Scientist: The target is an RNA polymerase sigma-70 region 4 domain-containing protein from Nitrospirota: MAEKWYDDLPDDAFLTETDKAYEKAVSTIRDGLNKGLDFDSACAAIEAKNEEMRRHIIDDMLKVLIAEEHFTKNVTLAELAEKLKVSADRLESAKAEMLEDVKNSSIKAFYKSLKPGNA

The starting nanobody, numbered sequentially, is: QVQLQESGGGLVQAGGSLRLSCAASRSNFITIISNWYRQPPGMQRELVATIAIGGNTNYADSVKGRFTISRDRARNTVYLQMNSLKPEDTGVYYCNALGLRRSFYQFLDYWGQGTQVTVSS

Backbone model:
């Protein structure tokens, strides 16, 4: 239940074909991983508008997997690297980028929280 | 669709304790940072406690040593244990979370509706 429906609800009216393609690509990667494919093999099946978008989706997916497996389930990066067949250096870089993204998102949420004017 | 639900508030005598809970109603996101805020009567909302995805915690000076933030990942729930309560701890306590979507790498900010804590002298 949303207190401020305009602020708290996903806005489906603004979903683009690019957003839908992104979500389909993520689903494709997850399906491949669930079947036991390594990360690069799971990613090989995705469709993307161009190479820039493809690389963007793949990089984002590593960050999501780090959040899900490493942080939430306490899987070490070494264990995750072995499971996905990606280099430990690639995972360390993705983790660093994710933590920077978290920092930037927290700054935005902080400033947003300063604007409500009532009690 | 994602909603945070606070519980555990109420009226308590000074020196007493309360435990607030904040449960996420859906599991379509990963909680990255969880916060407790409070809004004393007639005052601005203030940050009370934070727990980050890696387990690091932080507290406002006014509650250090008396309040403890913790989480139960299996229940998707964050807690605020409030001990040695004082009348100045009175206010509406809000749960807040920065969540990461699983299907689209996106950080979203979620708030609960608040739970009243009243500490009588």
């Amino acid at each position: 239940m949303a207190e401020k429906w305009y602020d708290d609800l996903p806005d489906d009216a603004f979903l683009t074909e690019t957003d839908k393609a992104y979500e389909k690509a993520v689903s494709t990667i997850r399906d491949g991983l669930n079947k036991g494919l390594d990360f690069d093999s799971a990613c090989a099946a995705i469709e993307a508008k161009n190479e820039e978008m493809r690389r963007h989706i793949i990089d984002d997916m590593l960050k999501v997997l780090i959040a899900e497996e490493h942080f939430t389930k306490n899987v070490t990066l070494a264990e995750l690297a072995e499971k996905l067949k990606v280099s430990a250096d690639r995972l360390e870089s993705a983790k660093a980028e994710m933590l920077e993204d978290v920092k930037n998102s927290s700054i935005k949420a902080f400033y947003k929280s300063l604007k409500p004017g009532n009690a | 669709q994602v909603q945070l639900q606070e519980s555990g508030g109420g009226l308590v005598q000074a020196g007493g304790s309360l435990r607030l809970s904040c449960a996420a109603s859906r599991s379509n996101f990963i909680t990255i940072i969880s916060n407790w805020y409070r809004q004393p009567p007639g005052m601005q909302r203030e940050l009370v406690a934070t727990i980050a995805i890696g387990g690091n915690t932080n507290y406002a000076d006014s509650v250090k040593g008396r309040f403890t933030i913790s989480r139960d990942r299996a229940r998707n729930t964050v807690y605020l244990q409030m001990n040695s309560l004082k009348p100045e701890d009175t206010g509406v306590y809000y749960c807040n979370a920065l969540g990461l979507r699983r299907s689209f790498y996106q950080f979203l900010d979620y708030w609960g509706q608040g739970t009243q804590v009243t500490v009588s002298s």

Colleague: These structures and binding effects are model predictions, so experiments might show something different.

Scientist: What does L100V in the binder's CDR3 do?

Colleague: Predicted affinity falls. Leucine only grazes target V64 and A67, and the shorter valine keeps no steady contact. The binder shifts: its F104 gains contact with target L15, but its Y105 loses a backbone hydrogen bond to target Y22. Valine branches close to the backbone, which may disturb the loop. The starting sequence remains the working design.

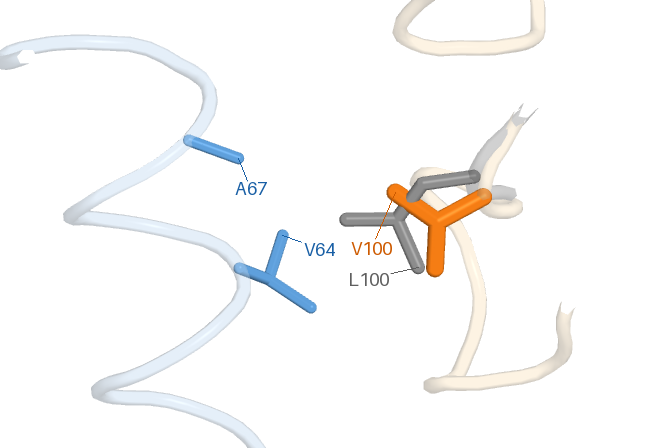
L100V near target V64 and A67, with the old side chain gray, the new one orange and target residues blue. Here and below, any dashes link polar atoms that lie close in one sampled model; the description keeps to bonds found in a majority of the models.

Scientist: And F107V, further along CDR3?

Colleague: That variant is predicted to bind far worse. Valine touches the same target residues as phenylalanine, D101, V102 and S105, but the binder moves and its R73 loses contact with target T72. A small side chain probably cannot cover this stretch of helix as a broad ring does, and new contacts elsewhere do not compensate.

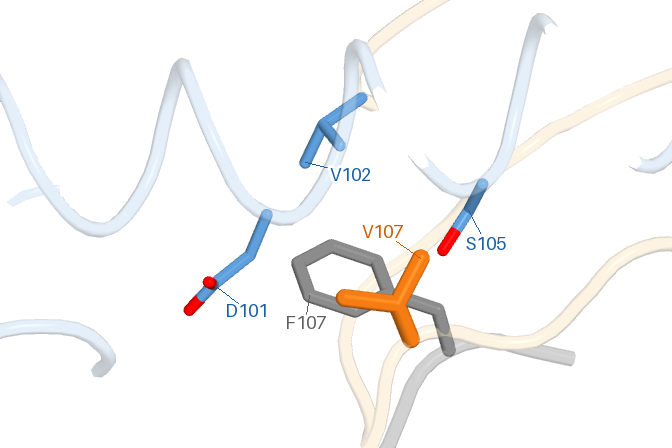
F107V beside target D101, V102 and S105.

Scientist: What about Y105H in the same loop?

Colleague: Predicted affinity falls sharply. The tyrosine lies against target D60, K63, V64 and D101, hydrogen bonds to D101, and makes a backbone hydrogen bond to target Y22. With histidine, the binder cannot be placed reliably. The smaller, more polar ring plausibly fails to span that site.

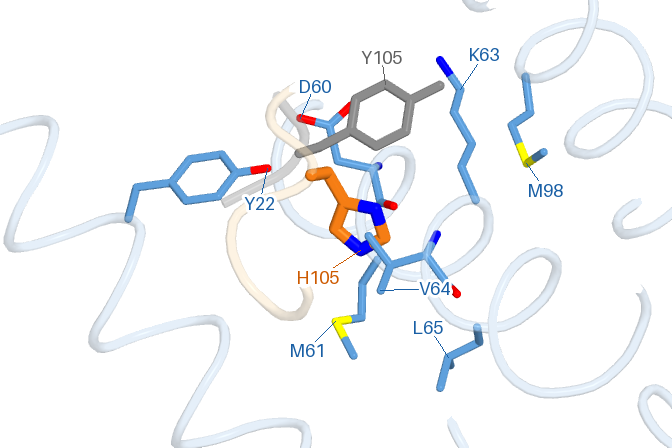
Y105H laid onto the earlier design's pose, among target residues including Y22, D60, K63 and V64.

Scientist: How do S103V and F107P, both in CDR3, fare together?

Colleague: The pair is predicted to bind much worse. Binder S103 only brushes target Y22, E23 and V26, whereas binder F107 rests on a target helix. The variant has no dependable binding arrangement. Proline removes the aromatic ring and constrains the backbone, making it a likely culprit, though neither substitution is tested alone.

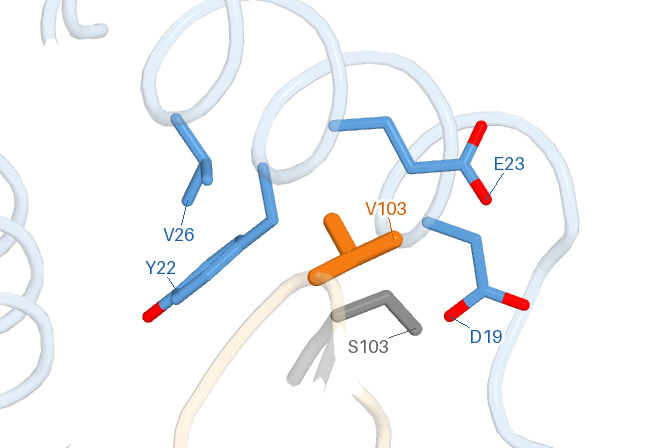
S103V near target D19, Y22, E23 and V26.

Scientist: What happens with R101P and R102H in CDR3?

Colleague: There is a large fall in predicted affinity. Binder R101 forms a salt bridge with target E23, and binder R102 forms one with target E68, plus a backbone hydrogen bond to target R30. The variant's placement is uncertain. Losing two positive charges beside acidic residues could explain the result, as could proline distorting the loop.

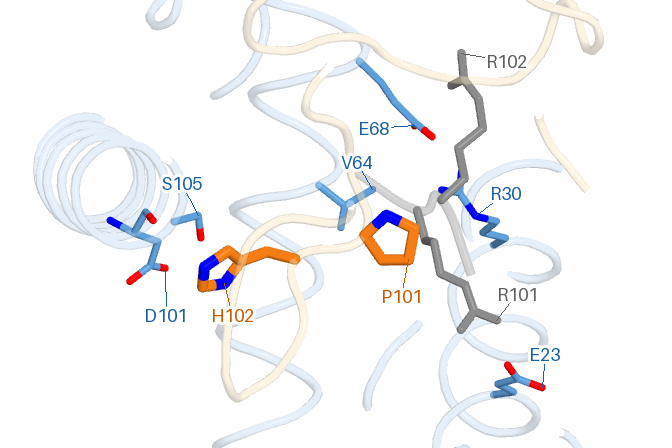
R101P and R102H laid onto the earlier design's pose, with target residues including E23, R30 and E68.

Scientist: Back at binder position 107, what does F107L give?

Colleague: It is predicted to bind worse, though less severely than with valine. Leucine keeps the contacts with target D101, V102 and S105, but binder Y105 loses its backbone bond to target Y22. The order of phenylalanine, leucine, then valine suggests that this site rewards a larger nonpolar surface.

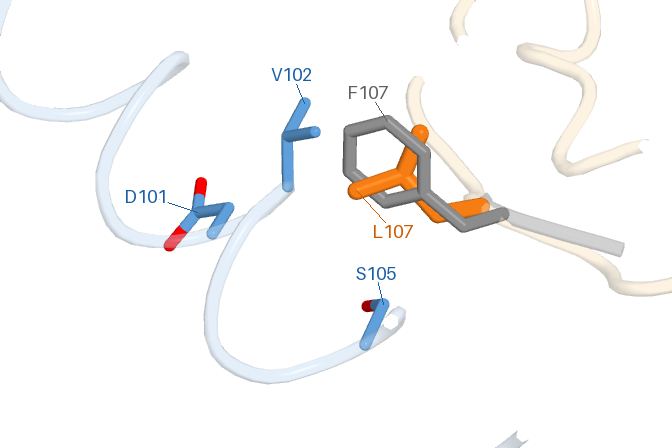
F107L against target D101, V102 and S105.

Scientist: And L108Y, next door in the binder?

Colleague: Predicted affinity is essentially unchanged. Neither side chain makes lasting contact with the target, which probably explains the tolerance. Binder Y105 picks up target M98 without evident benefit, and the substitution is not kept.

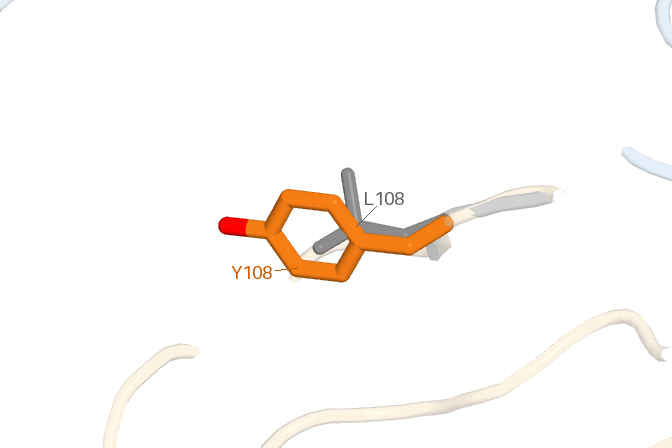
L108Y, with no target residue close enough to be drawn.

Scientist: What about L98T, near the start of CDR3?

Colleague: Predicted affinity falls. Leucine sits against target S105, which the shorter, more polar threonine hardly reaches. Binder D109 gains contact with target A109, but the backbone bond from binder Y105 to target Y22 disappears. Leucine's bulk may help seat the loop.

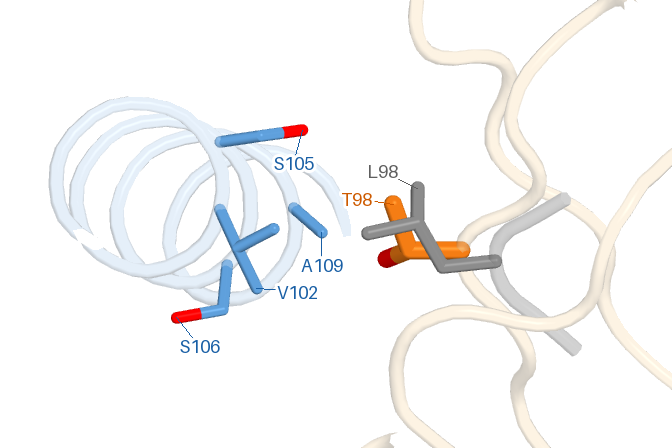
L98T near target V102, S105, S106 and A109.

Scientist: Suppose CDR3 carries R101S together with F107L?

Colleague: That combination is predicted to bind far worse, with no trustworthy pose. Serine cannot reproduce arginine's salt bridge to target E23, and leucine offers less surface to the helix around target V102. Since F107L alone costs less, the arginine appears to matter, at least in this combination.

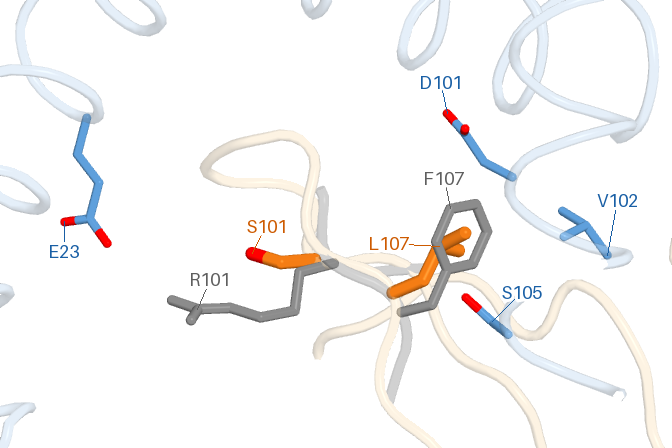
R101S and F107L with target E23, D101, V102 and S105.

Scientist: And the CDR3 pair F104D and F107N?

Colleague: Predicted affinity falls steeply. Binder F104 normally lies across target D19, Y22 and E23, and here both it and binder F107 give way to small polar residues. No reliable pose emerges. Aspartate might also be repelled by target D19 and E23, but the two substitutions' effects cannot be separated.

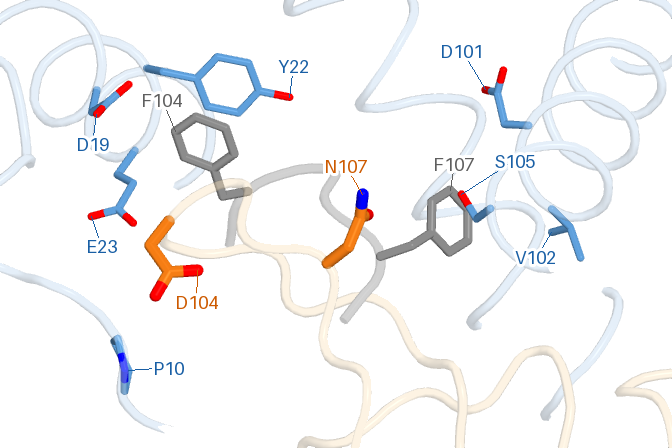
F104D and F107N laid onto the earlier design's pose, with target residues including D19, Y22, E23 and V102.

Scientist: What comes of I32V in CDR1 with G54D in CDR2?

Colleague: Predicted affinity rises, and this variant becomes the working design. Valine retains isoleucine's contact with target V102. Glycine scarcely meets target F71, whereas aspartate rests against both F71 and L99 of the target. Binder I53 also gains target A67, and binder L98 gains target S106. Filling the space beside position 54 is a plausible explanation, although the substitutions arrive together and neither can take sole credit.

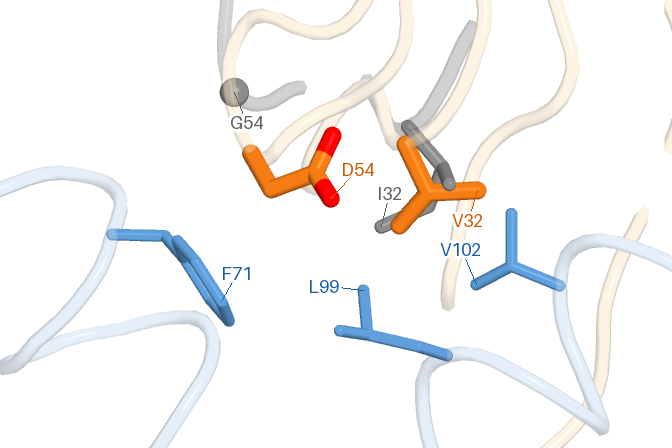
I32V and G54D with target F71, L99 and V102.

Scientist: From that working design, what does D54V do in CDR2?

Colleague: It is predicted to bind about equally well. Valine meets target F71 and L99 as aspartate does, though a few contacts elsewhere drop away. The negative charge thus seems unnecessary, and a modest side chain may be all this nonpolar patch needs. Aspartate stays.

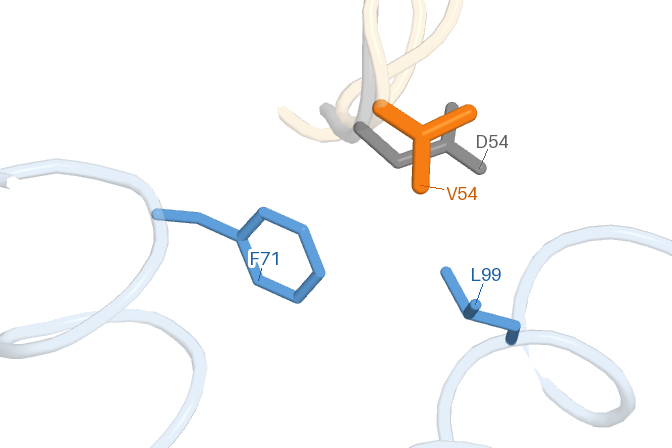
D54V beside target F71 and L99.

Scientist: How about F107R in CDR3?

Colleague: Predicted affinity falls a long way. Arginine forms a salt bridge with target D101 but gives up the ring's contacts with target V102 and S105. Pairing charges apparently cannot replace nonpolar coverage here, perhaps because both charged groups must shed water to meet.

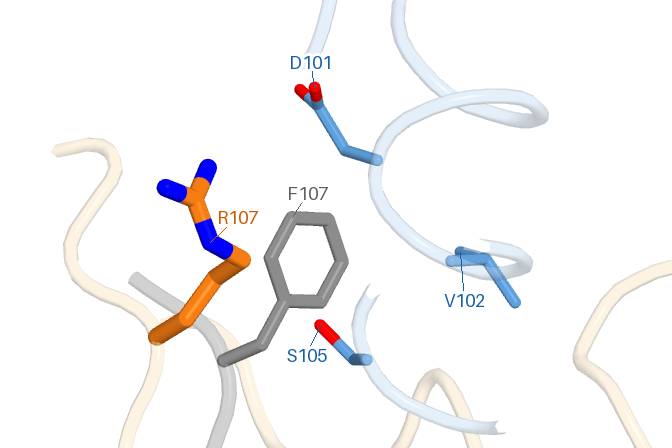
F107R near target D101, V102 and S105.

Scientist: What does F29Q in CDR1 change?

Colleague: The variant is predicted to bind far better and becomes the working design. Neither residue touches the target consistently, so direct contacts do not explain the gain. Elsewhere, binder Q44, I53 and R102 gain packing against target L114, M98 and E68, respectively. An indirect effect on loop shape is possible.

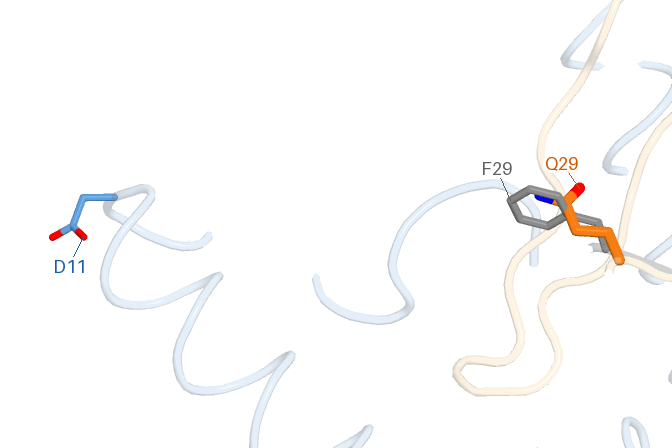
F29Q with target D11.

Scientist: With that carried forward, what about L98I in CDR3?

Colleague: Predicted affinity holds roughly steady, and leucine is retained. It contacts target S105 and S106, while isoleucine keeps only S106. Set beside the threonine result in the earlier background, this suggests that nonpolar bulk matters more here than exact shape.

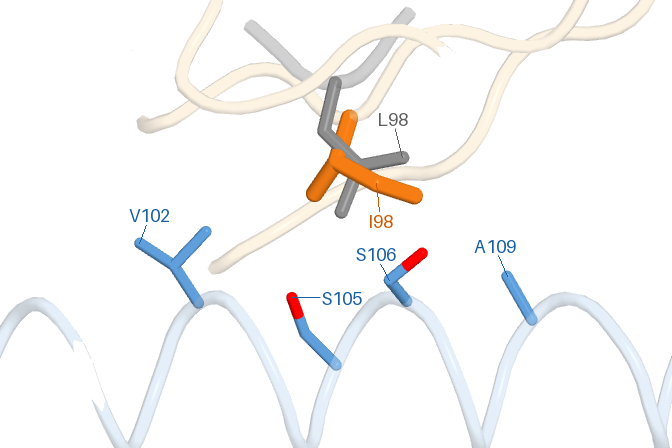
L98I near target V102, S105, S106 and A109.

Scientist: And S103T combined with Y105H in CDR3?

Colleague: This variant is predicted to bind worse. Threonine only skims target V26, one of serine's faint contacts. Histidine touches target Y22 but loses tyrosine's hydrogen bonds and its packing against target D60, K63, V64, M98 and D101. The binder shifts, and its R102 loses the salt bridge to target E68. Given the earlier Y105H result, histidine is the likelier cause. The smaller penalty here could reflect either threonine or the changed working design.

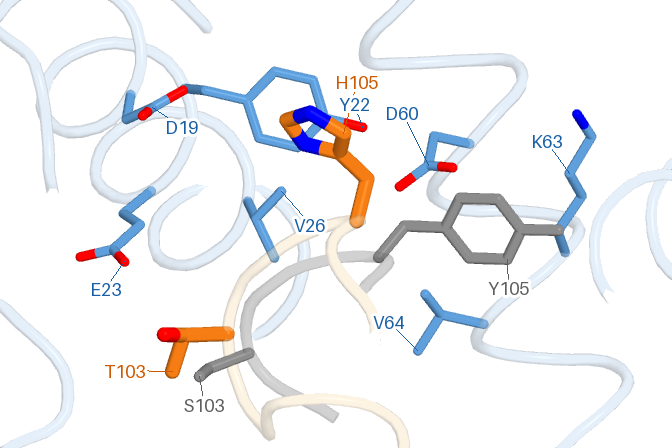
S103T and Y105H with target residues including Y22, V26, D60, K63 and V64.

Scientist: What about D54F in CDR2 with Y105F in CDR3?

Colleague: Predicted affinity falls heavily. Binder F54 keeps target F71 and L99 and adds V102. Binder F105 still meets target D60, K63 and D101, but loses V64, M98 and both hydrogen bonds. The pose moves, and binder N35 loses its hydrogen bond to target S106. The missing hydroxyl, the extra bulk at position 54, or both could be responsible.

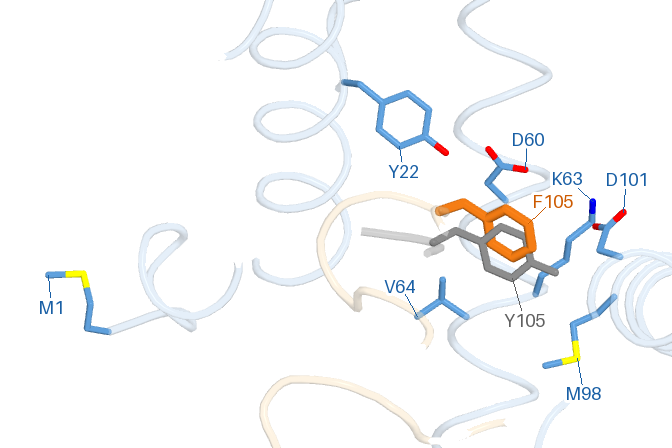
Y105F among target residues including Y22, D60, K63, V64, M98 and D101.

Scientist: What is the effect of I33T in CDR1?

Colleague: It is predicted to bind worse. Isoleucine nestles against target V102 and S106, while threonine makes only glancing contact. Binder N35 loses its bond to target S106, and binder Q44 parts from target L114. As at binder position 98, a smaller polar residue seems to leave the helix poorly covered.

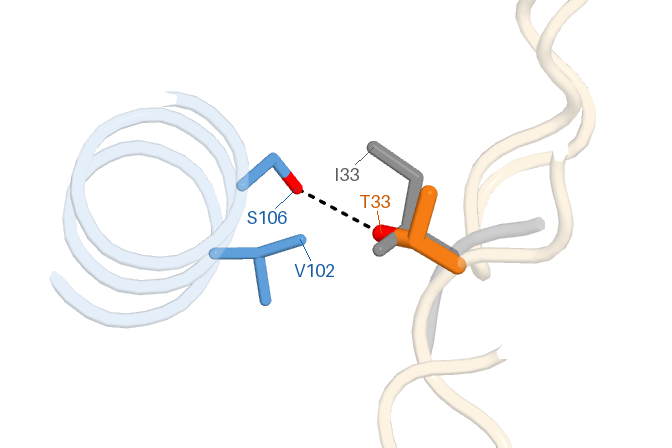
I33T beside target V102 and S106.

Scientist: Which design is best overall?

Colleague: The one carrying F29Q, I32V and G54D, which is predicted to bind far better than the start and has a confidently modelled interface: QVQLQESGGGLVQAGGSLRLSCAASRSNQITVISNWYRQPPGMQRELVATIAIDGNTNYADSVKGRFTISRDRARNTVYLQMNSLKPEDTGVYYCNALGLRRSFYQFLDYWGQGTQVTVSS

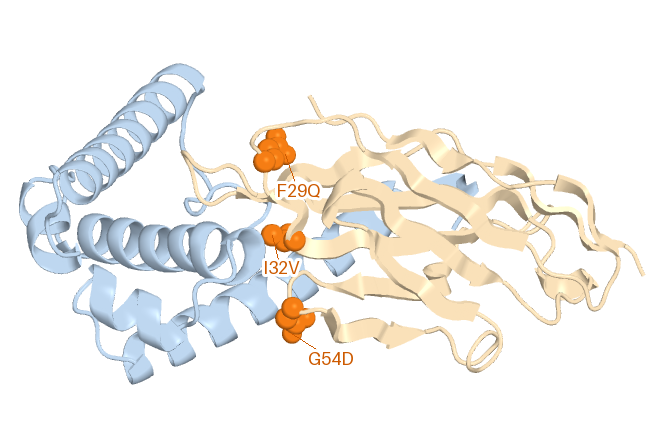
The whole final complex, with the target pale blue, the binder pale orange and side chains that differ from the start as orange spheres.

Scientist: So what does this target want from a binder?

Colleague: The predictions favor aromatic CDR3 side chains against its helices. The clearest cases are binder Y105, combining broad packing with a hydrogen bond to target D101, and binder F107, covering target D101, V102 and S105. They also favor keeping binder F104, R101 and R102, the arginines pairing with target E23 and E68, though that evidence comes from combined substitutions.

Around this core, they favor nonpolar bulk at binder positions 33 and 98, a modest side chain at 54 alongside valine at 32, and glutamine over phenylalanine at 29, for reasons the contacts leave open. They weigh against shrinking the aromatic residues, removing the arginines, shortening binder L100 to valine, or trading the ring at binder position 107 for a salt bridge.